# Changing a nanobody against a roadblock dynein light chain

The target is the roadblock dynein light chain of Diacronema lutheri, from a family of small subunits of the dynein motor. The site combines an N-terminal helix with a neighbouring sheet and its loops.

Target sequence: MSTEIEETVKRLTSFKGVKGLFVINQDGIPIRYTFEPELVTHYAALVHQLVNQTRAIVRELDSTDDLVTLRVRSKNHELIIAPEKEYCMCVVHIPDVTHD

Starting nanobody (VHH): QVQLQESGGGLVQPGGSLRLSCAASGFTINDYIMGWFRQAPGKEREFVAASVVIFGLTNYADSVKGRFTISTDNAKNTVYLQMNSLNSGDTAVYYCAAEDWLNPKSPGPYEYDYWGQGTQVTVSS

Predicted complex (target, then binder):
């Protein structure tokens, strides 16, 4: 893992509530990540399926539109997913509990 | 090349509001951490707010939490700072800054790659 990846991890995890991140390619393979390999492989497969289905829904509703961001908020955390043309970026985030 | 142009500064009464804009060119803000900093006369430049634009992640200095909001308009490639409930301690030159979070050139949290010229905000009665 290069020093540049370590600096990127430090930069993004310095934001409030960020627990980690990963990047997957068009085939759902993690190419950049901050989690253990077994955990990130599981996350990547699930996120890849979700993004593909969600993108299809958006395009079916309006064929000139595209999915920009997907947020999955559960009881304990949030997945923030930013699909791009060649890759998909995902952040695992603990939302600010103040909500105010 | 890369340019950041701030605007929207001015004179405002205590308790008032201003909205600063930072128009970016030469890069897409969605790929960057966009930040606002300020420098009052005789003081060091201090962090105000930042956003990892693509993820919508934000950080604020304690002195501005609840009063200031960073936001973006990707279509205009522009970052905003909405400043509410202004007080005399907010008087400063405000700077927009940008950093490539994927390939940071400096390891420090406030060592951004690109900086704007600044816009003056003055809070006085």
């Amino acid at each position: 893992m290069s020093t540049e990846i370590e600096e990127t991890v430090k930069r993004l995890t310095s934001f409030k509530g960020v627990k980690g991140l990963f990047v997957i390619n068009q085939d759902g393979i993690p190419i950049r990540y901050t989690f253990e390999p077994e955990l990130v492989t599981h996350y990547a497969a699930l996120v890849h399926q979700l993004v593909n289905q969600t993108r299809a829904i958006v395009r079916e509703l309006d064929s000139t539109d595209d999915l920009v961001t997907l947020r999955v908020r559960s009881k304990n955390h949030e997945l923030i997913i930013a699909p791009e043309k060649e890759y998909c970026m995902c952040v695992v985030h603990i939302p600010d509990v103040t909500h105010d | 090349q890369v340019q950041l142009q701030e605007s929207g500064g001015g004179l405002v009464q205590p308790g008032g509001s201003l909205r600063l804009s930072c128009a970016a060119s030469g890069f897409t803000i969605n790929d960057y951490i966009m930040g606002w900093f300020r420098q009052a006369p005789g003081k060091e430049r201090e962090f105000v707010a930042a956003s990892v634009v693509i993820f919508g992640l934000t950080n604020y200095a304690d002195s501005v939490k609840g009063r200031f909001t960073i936001s973006t308009d990707n279509a205009k490639n522009t970052v905003y700072l909405q400043m509410n409930s202004l007080n005399s301690g907010d008087t400063a030159v405000y700077y927009c800054a940008a950093e490539d979070w994927l390939n940071p050139k400096s390891p420090g949290p406030y060592e951004y790659d690109y900086w704007g010229q600044g816009t003056q905000v003055t809070v006085s009665s």

The target's helix presents Thr8, Arg11 and Leu12, with Phe15 just beyond. Its sheet offers hydrophobic Ile80, Ala82, Met89 and Val91, with Glu84 in an adjoining loop. The binder approaches mainly through CDR2 and CDR3, and is numbered sequentially, not by an antibody scheme.

All structures and binding effects here are computed estimates that await experimental confirmation. Each mutant is compared with the parent, meaning the best design up to that point.

## 1. p.Asn103His

Asn103, in the binder's CDR3, only grazes target Glu4. With p.Asn103His, predicted binding holds steady versus the parent. The histidine finds no lasting partner, so this position probably contributes little. Asparagine stays.

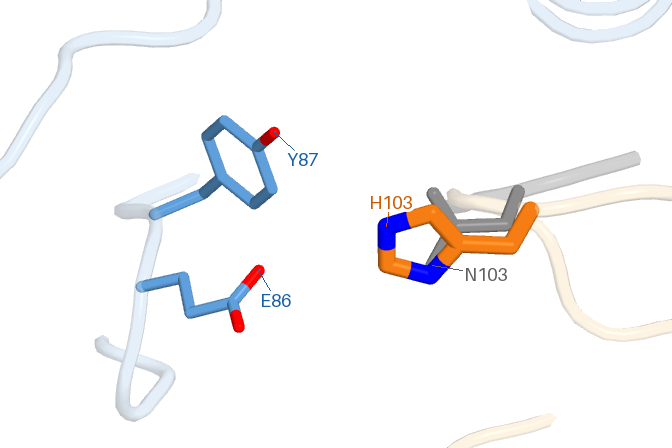
p.Asn103His near target Glu86 and Tyr87, with the old binder laid onto the new pose, the old side chain gray, the new one orange and target residues blue. Each close-up shows one of several predicted models, with close polar atoms joined by dashes; the text counts only contacts that most of the models share.

## 2. p.Ser106Gly

Ser106, also in CDR3, has no stable contact with the target. When p.Ser106Gly is introduced, predicted binding improves greatly, and this mutant becomes the parent.

Glycine makes no stable contact either, but CDR2 gains packing: Ile54 against target Thr69, and Phe55 against target Leu12. The effect looks indirect. Glycine allows backbone angles that other residues disfavor, which may let CDR3 relax and the whole binder seat better.

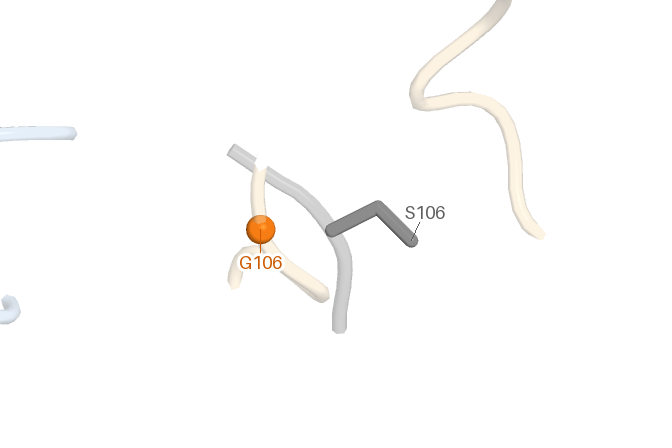
p.Ser106Gly, with the old binder laid onto the new pose and no target residue close enough to draw.

## 3. p.Val52Ile

The change p.Val52Ile adds one carbon to a CDR2 residue that rests on target Leu12 and Phe15. The computed outcome is a decline in binding, so valine stays.

Isoleucine keeps both partners, and binder Glu99 gains packing on target Arg11. However, binder Ile54 loses target Thr69, and binder Leu57 loses target Phe15 and Val18. The extra bulk probably props the rest of CDR2 away from the surface.

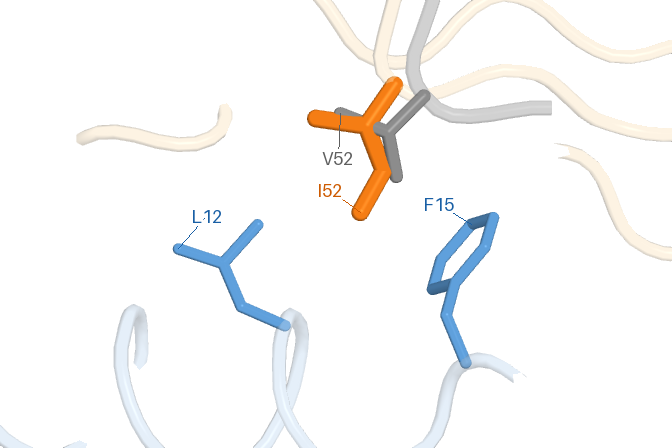
p.Val52Ile beside target Leu12 and Phe15.

## 4. p.Ala50Val

Ala50, in CDR2, lies against target Phe15. With p.Ala50Val, the binder is expected to bind about as well as before.

Valine still meets Phe15, but binder Ile33 loses its contact with that ring. In CDR3, Trp101 gains packing on target Ala82, Asn103 packs on target Glu4, and the Leu102 backbone hydrogen-bonds to target Thr8. The gains and the loss seem to cancel, and alanine is kept.

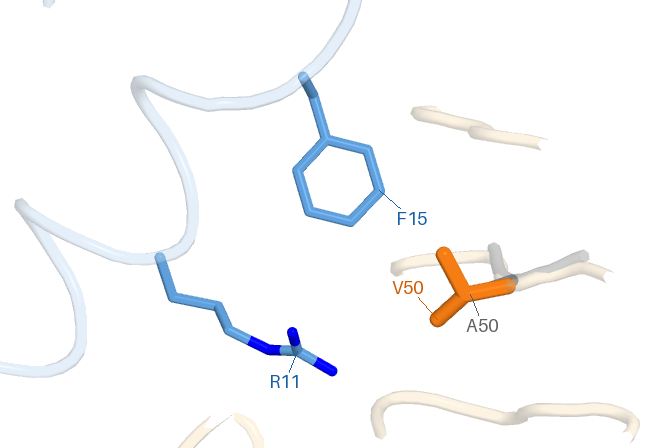
p.Ala50Val beside target Arg11 and Phe15.

## 5. p.Ile54Arg

In the parent, Ile54 of CDR2 packs against target Thr69. On the predictions, I'd call p.Ile54Arg a winner for binding, and it is carried forward.

Arginine forms a salt bridge with target Glu84 and hydrogen-bonds to Thr69 and the backbone of Val68 and Pro83, while packing on Val68 and Ala82. This edge of the site offers an acid and backbone carbonyls that isoleucine cannot satisfy. A long, positive hydrogen-bond donor suits them, which likely explains the gain.

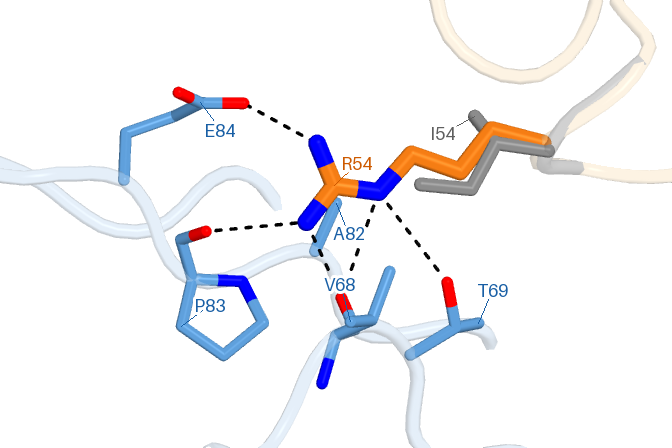
p.Ile54Arg among target Val68, Thr69, Ala82, Pro83 and Glu84.

## 6. p.Gly56Leu

Gly56, in CDR2, just brushes target Arg71. With p.Gly56Leu, modelled binding deteriorates versus the parent, and glycine stays.

Leucine does pack on Arg71, so the contacts do not explain the decline. The turn may need glycine's backbone freedom to position the adjacent Phe55.

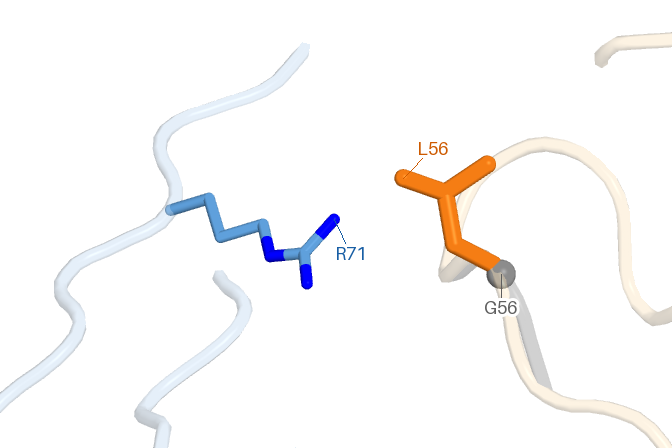
p.Gly56Leu beside target Arg71.

## 7. p.Gly106Ser

Binder Gly106 now lies at the fringe of target Glu7 and Arg11. When p.Gly106Ser restores the starting residue, predicted binding declines, so glycine is retained.

The backbones of binder Ser106 and Gly108 both gain hydrogen bonds to target Arg11, while binder Tyr112 loses its own. Extra bonds need not make a better interface. Glycine is favored in both directions of this swap, consistent with an effect on loop shape.

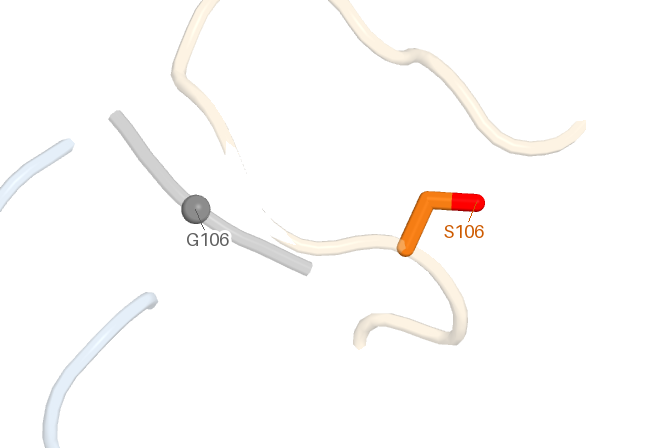
p.Gly106Ser, with the old binder laid onto the new pose and no target residue near enough to show.

## 8. p.Asn103His

The change p.Asn103His is made again, now in a parent whose Asn103 skims target Glu4 and Thr8. The computed outcome is essentially unchanged binding. Histidine only skims Glu4, which again suggests a peripheral position, and asparagine stays.

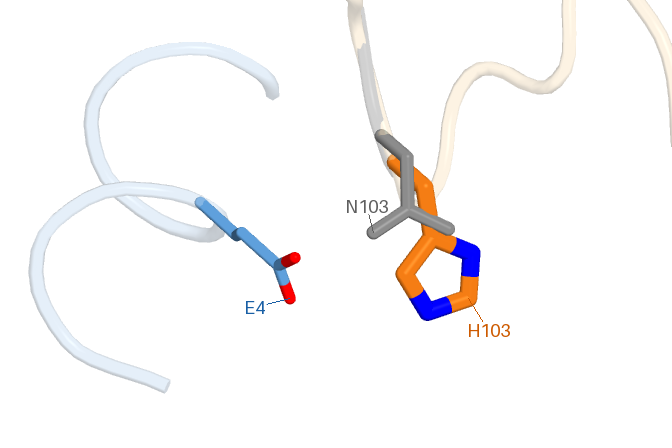
p.Asn103His beside target Glu4.

## 9. p.Phe55Trp

Phe55 of CDR2 sits in a hydrophobic pocket formed by target Leu12, Ile80, Ala82, Met89 and Val91, and its backbone hydrogen-bonds to target Arg71. With p.Phe55Trp, the binder is predicted to bind far less avidly.

The mutant cannot be placed reliably on the target, so there are no new contacts to interpret. The pocket probably fits a phenyl ring but not the larger indole. Phenylalanine stays.

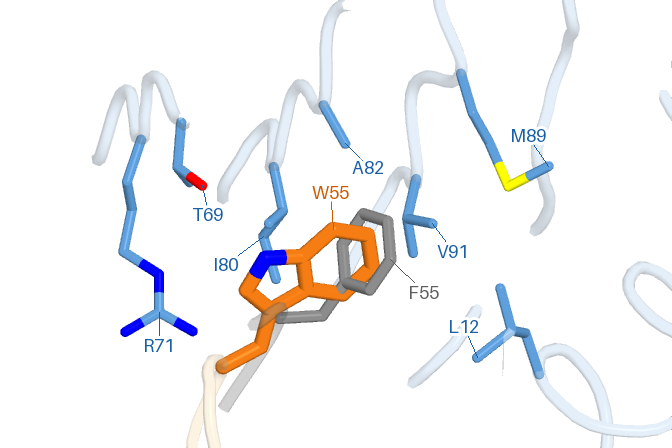
p.Phe55Trp with target Leu12, Thr69, Arg71, Ile80, Ala82, Met89 and Val91.

## 10. p.Val52Tyr

Binder Val52 still rests on target Leu12 and Phe15. Going by the computation, I'd call p.Val52Tyr a heavy loser for binding.

No trustworthy binding arrangement emerges. With isoleucine already unfavorable here, the simplest inference is that valine fills the available space and a ring far exceeds it. The parent is unchanged.

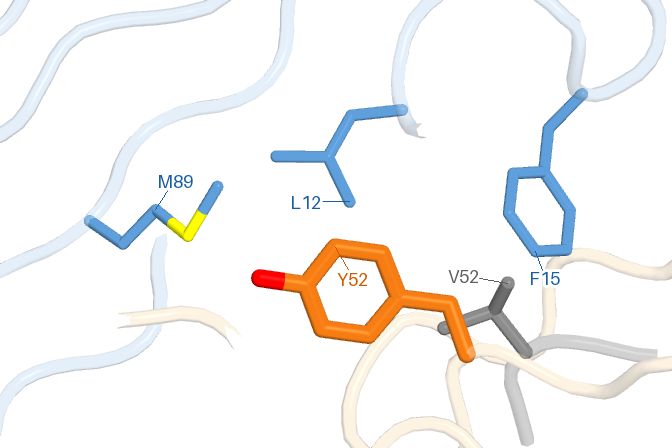
p.Val52Tyr with target Leu12, Phe15 and Met89.

## 11. p.Trp101Tyr

Trp101 of CDR3 packs on target Thr8, Leu12 and Met89, and its backbone hydrogen-bonds to Thr8. With p.Trp101Tyr, predicted binding improves over the parent, and the mutant takes its place.

Tyrosine gives up Met89 but keeps the hydrogen bond and the packing on Thr8 and Leu12. Binder Pro104 also gains packing on target Glu4. The smaller ring may cover the helix adequately while letting CDR3 settle closer.

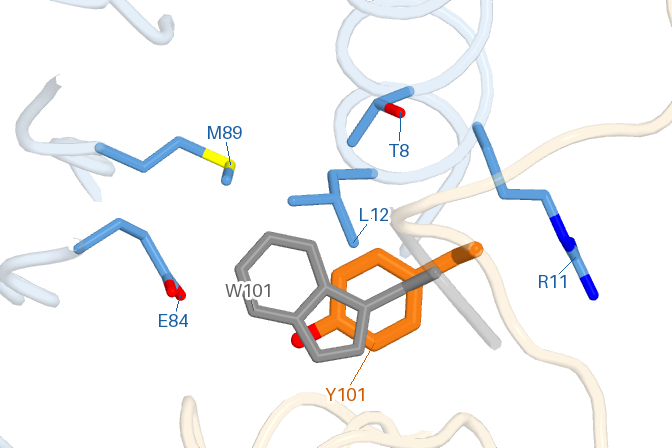
p.Trp101Tyr with target Thr8, Arg11, Leu12, Glu84 and Met89.

## 12. p.Tyr110Trp

Tyr110, in CDR3, packs on target Arg11 and hydrogen-bonds to the backbone of target Lys10. When p.Tyr110Trp is introduced, predicted binding holds steady.

Tryptophan loses the hydrogen bond but spreads over target Lys10, Arg11 and Ser14. Broader packing apparently offsets the lost polar contact. Tyrosine is kept.

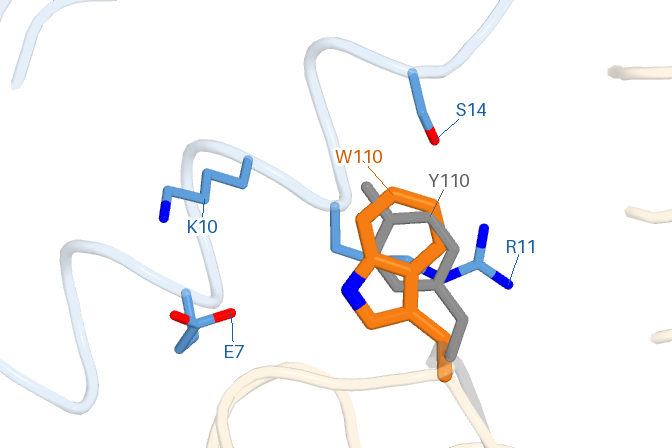
p.Tyr110Trp with target Glu7, Lys10, Arg11 and Ser14.

## 13. p.Tyr112Phe

The change p.Tyr112Phe removes the hydroxyl from a CDR3 residue that hydrogen-bonds to target Arg11. The modelled outcome is weaker binding, and tyrosine stays.

Phenylalanine makes only glancing contact with Arg11. Since the two residues share the same ring, the hydroxyl's hydrogen bond is probably what matters.

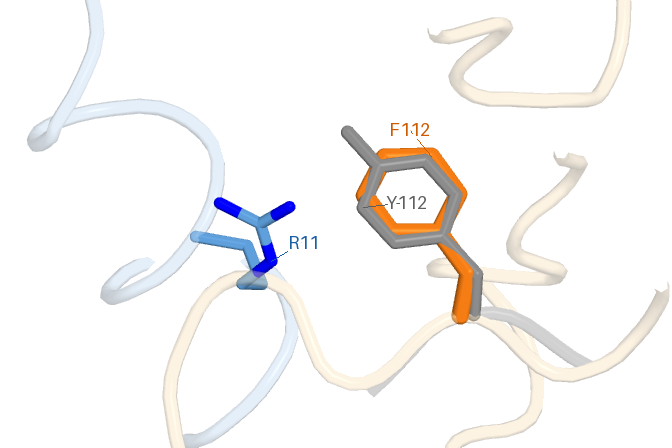
p.Tyr112Phe beside target Arg11.

## 14. p.Leu57Tyr

Leu57 of CDR2 nestles against target Phe15, Val18 and His93. With p.Leu57Tyr, the binder is expected to bind less avidly, so leucine remains.

Tyrosine keeps Phe15 and Val18 and exchanges His93 for target Gly17 and Val91. Binder Arg54 gains a backbone hydrogen bond to target Arg71 but loses its bond to target Pro83, and binder Phe55 loses target Leu12. The larger ring seems to shift CDR2 at its neighbours' expense.

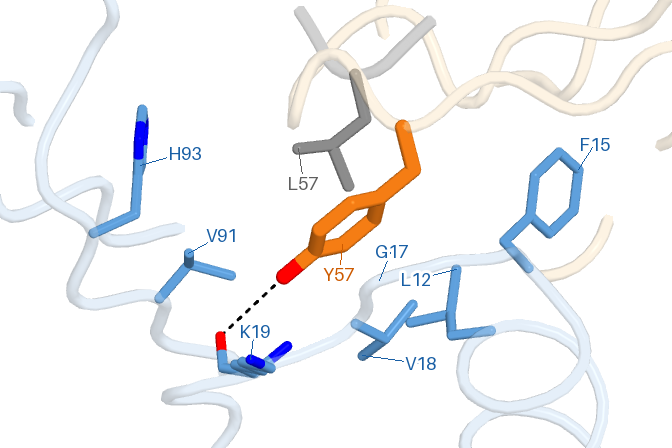
p.Leu57Tyr with target Leu12, Phe15, Gly17, Val18, Lys19, Val91 and His93.

## 15. p.Asn59Ile

Asn59, in CDR2, packs on target Phe15 and hydrogen-bonds to the backbone of target Lys16. I'd call p.Asn59Ile a major loser for predicted binding, and it is dropped.

Isoleucine preserves the packing, but its side chain cannot hydrogen-bond. It probably covers a polar backbone group on the target while leaving that group without a partner.

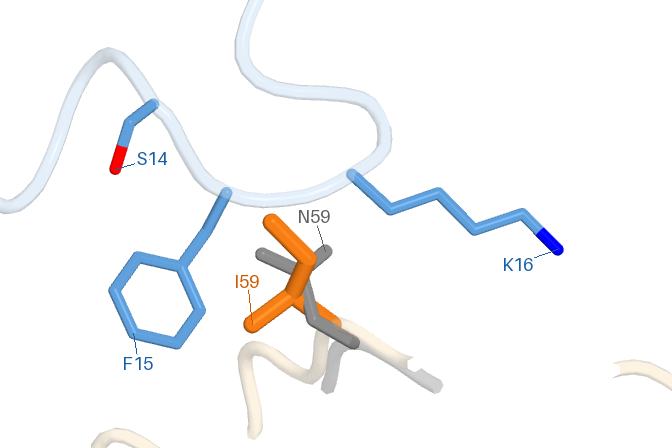
p.Asn59Ile with target Ser14, Phe15 and Lys16.

## 16. p.Tyr101Asn

Binder Tyr101 lies across target Thr8 and Leu12, with a backbone hydrogen bond to Thr8. With p.Tyr101Asn, computed binding deteriorates sharply versus the parent, and tyrosine stays.

The backbone bond survives, but the packing on both residues disappears. Asparagine is likely too short and polar to cover this face of the helix.

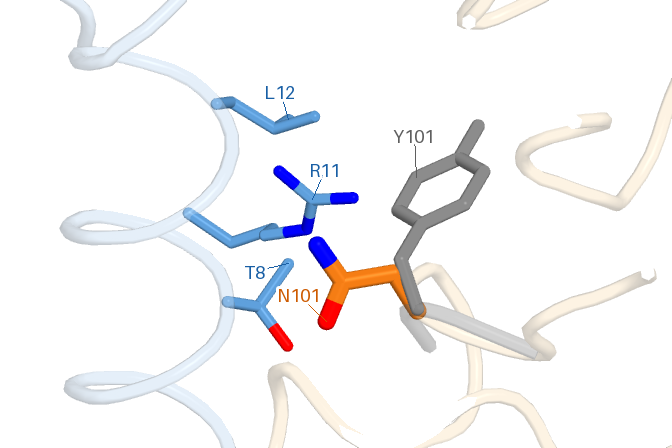
p.Tyr101Asn with target Thr8, Arg11 and Leu12.

## 17. p.Tyr101Lys

The same Tyr101, still packed on target Thr8 and Leu12, is changed to lysine. When p.Tyr101Lys is introduced, predicted binding declines steeply, and the parent stands.

Again only the backbone bond to Thr8 remains, and binder Pro104 also loses target Glu4. Length alone apparently cannot replace a ring: tryptophan and tyrosine both pack here, whereas asparagine and lysine do not.

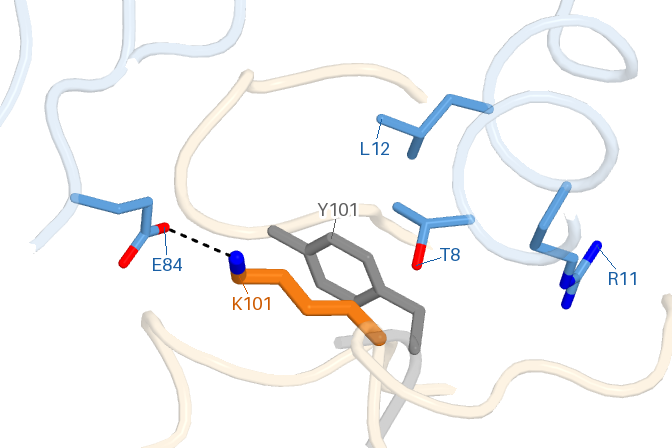
p.Tyr101Lys with target Thr8, Arg11, Leu12 and Glu84.

## The resulting design

The best design is p.Ile54Arg/p.Trp101Tyr/p.Ser106Gly. It is predicted to bind far better than the starting nanobody, and its interface is modelled with confidence.

Final sequence: QVQLQESGGGLVQPGGSLRLSCAASGFTINDYIMGWFRQAPGKEREFVAASVVRFGLTNYADSVKGRFTISTDNAKNTVYLQMNSLNSGDTAVYYCAAEDYLNPKGPGPYEYDYWGQGTQVTVSS

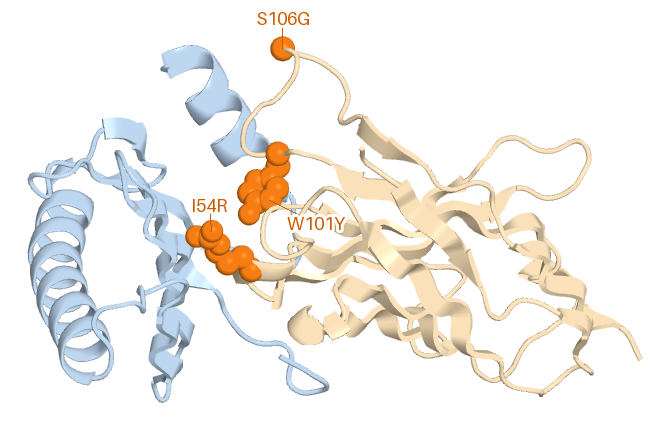
The whole final complex, with the target pale blue, the binder pale orange and the side chains that differ from the start as orange spheres.

## What this target wants

The predictions favor a closely fitted hydrophobic core from the binder's CDR2: Phe55 in the pocket between the target's helix and sheet, with Val52 and Leu57 around target Phe15. Every larger side chain tried at these positions is predicted to weaken binding. In CDR3, position 101 favors an aromatic ring over target Thr8 and Leu12, with tyrosine ahead of tryptophan and both preferable to asparagine or lysine.

Around the core, the predictions favor specific polar partners. Binder Arg54 reaches target Glu84 and nearby backbone, binder Asn59 bonds to the backbone of target Lys16, and binder Tyr112 bonds to target Arg11, which also forms a salt bridge with binder Glu99. Glycine is preferred at binder positions 56 and 106, probably for loop shape, while positions 50, 103 and 110 tolerate the alternatives tried without gain.

On these predictions, avoid crowding the core, removing the hydrogen-bonding groups at 59 and 112, or giving up either glycine for an extra contact.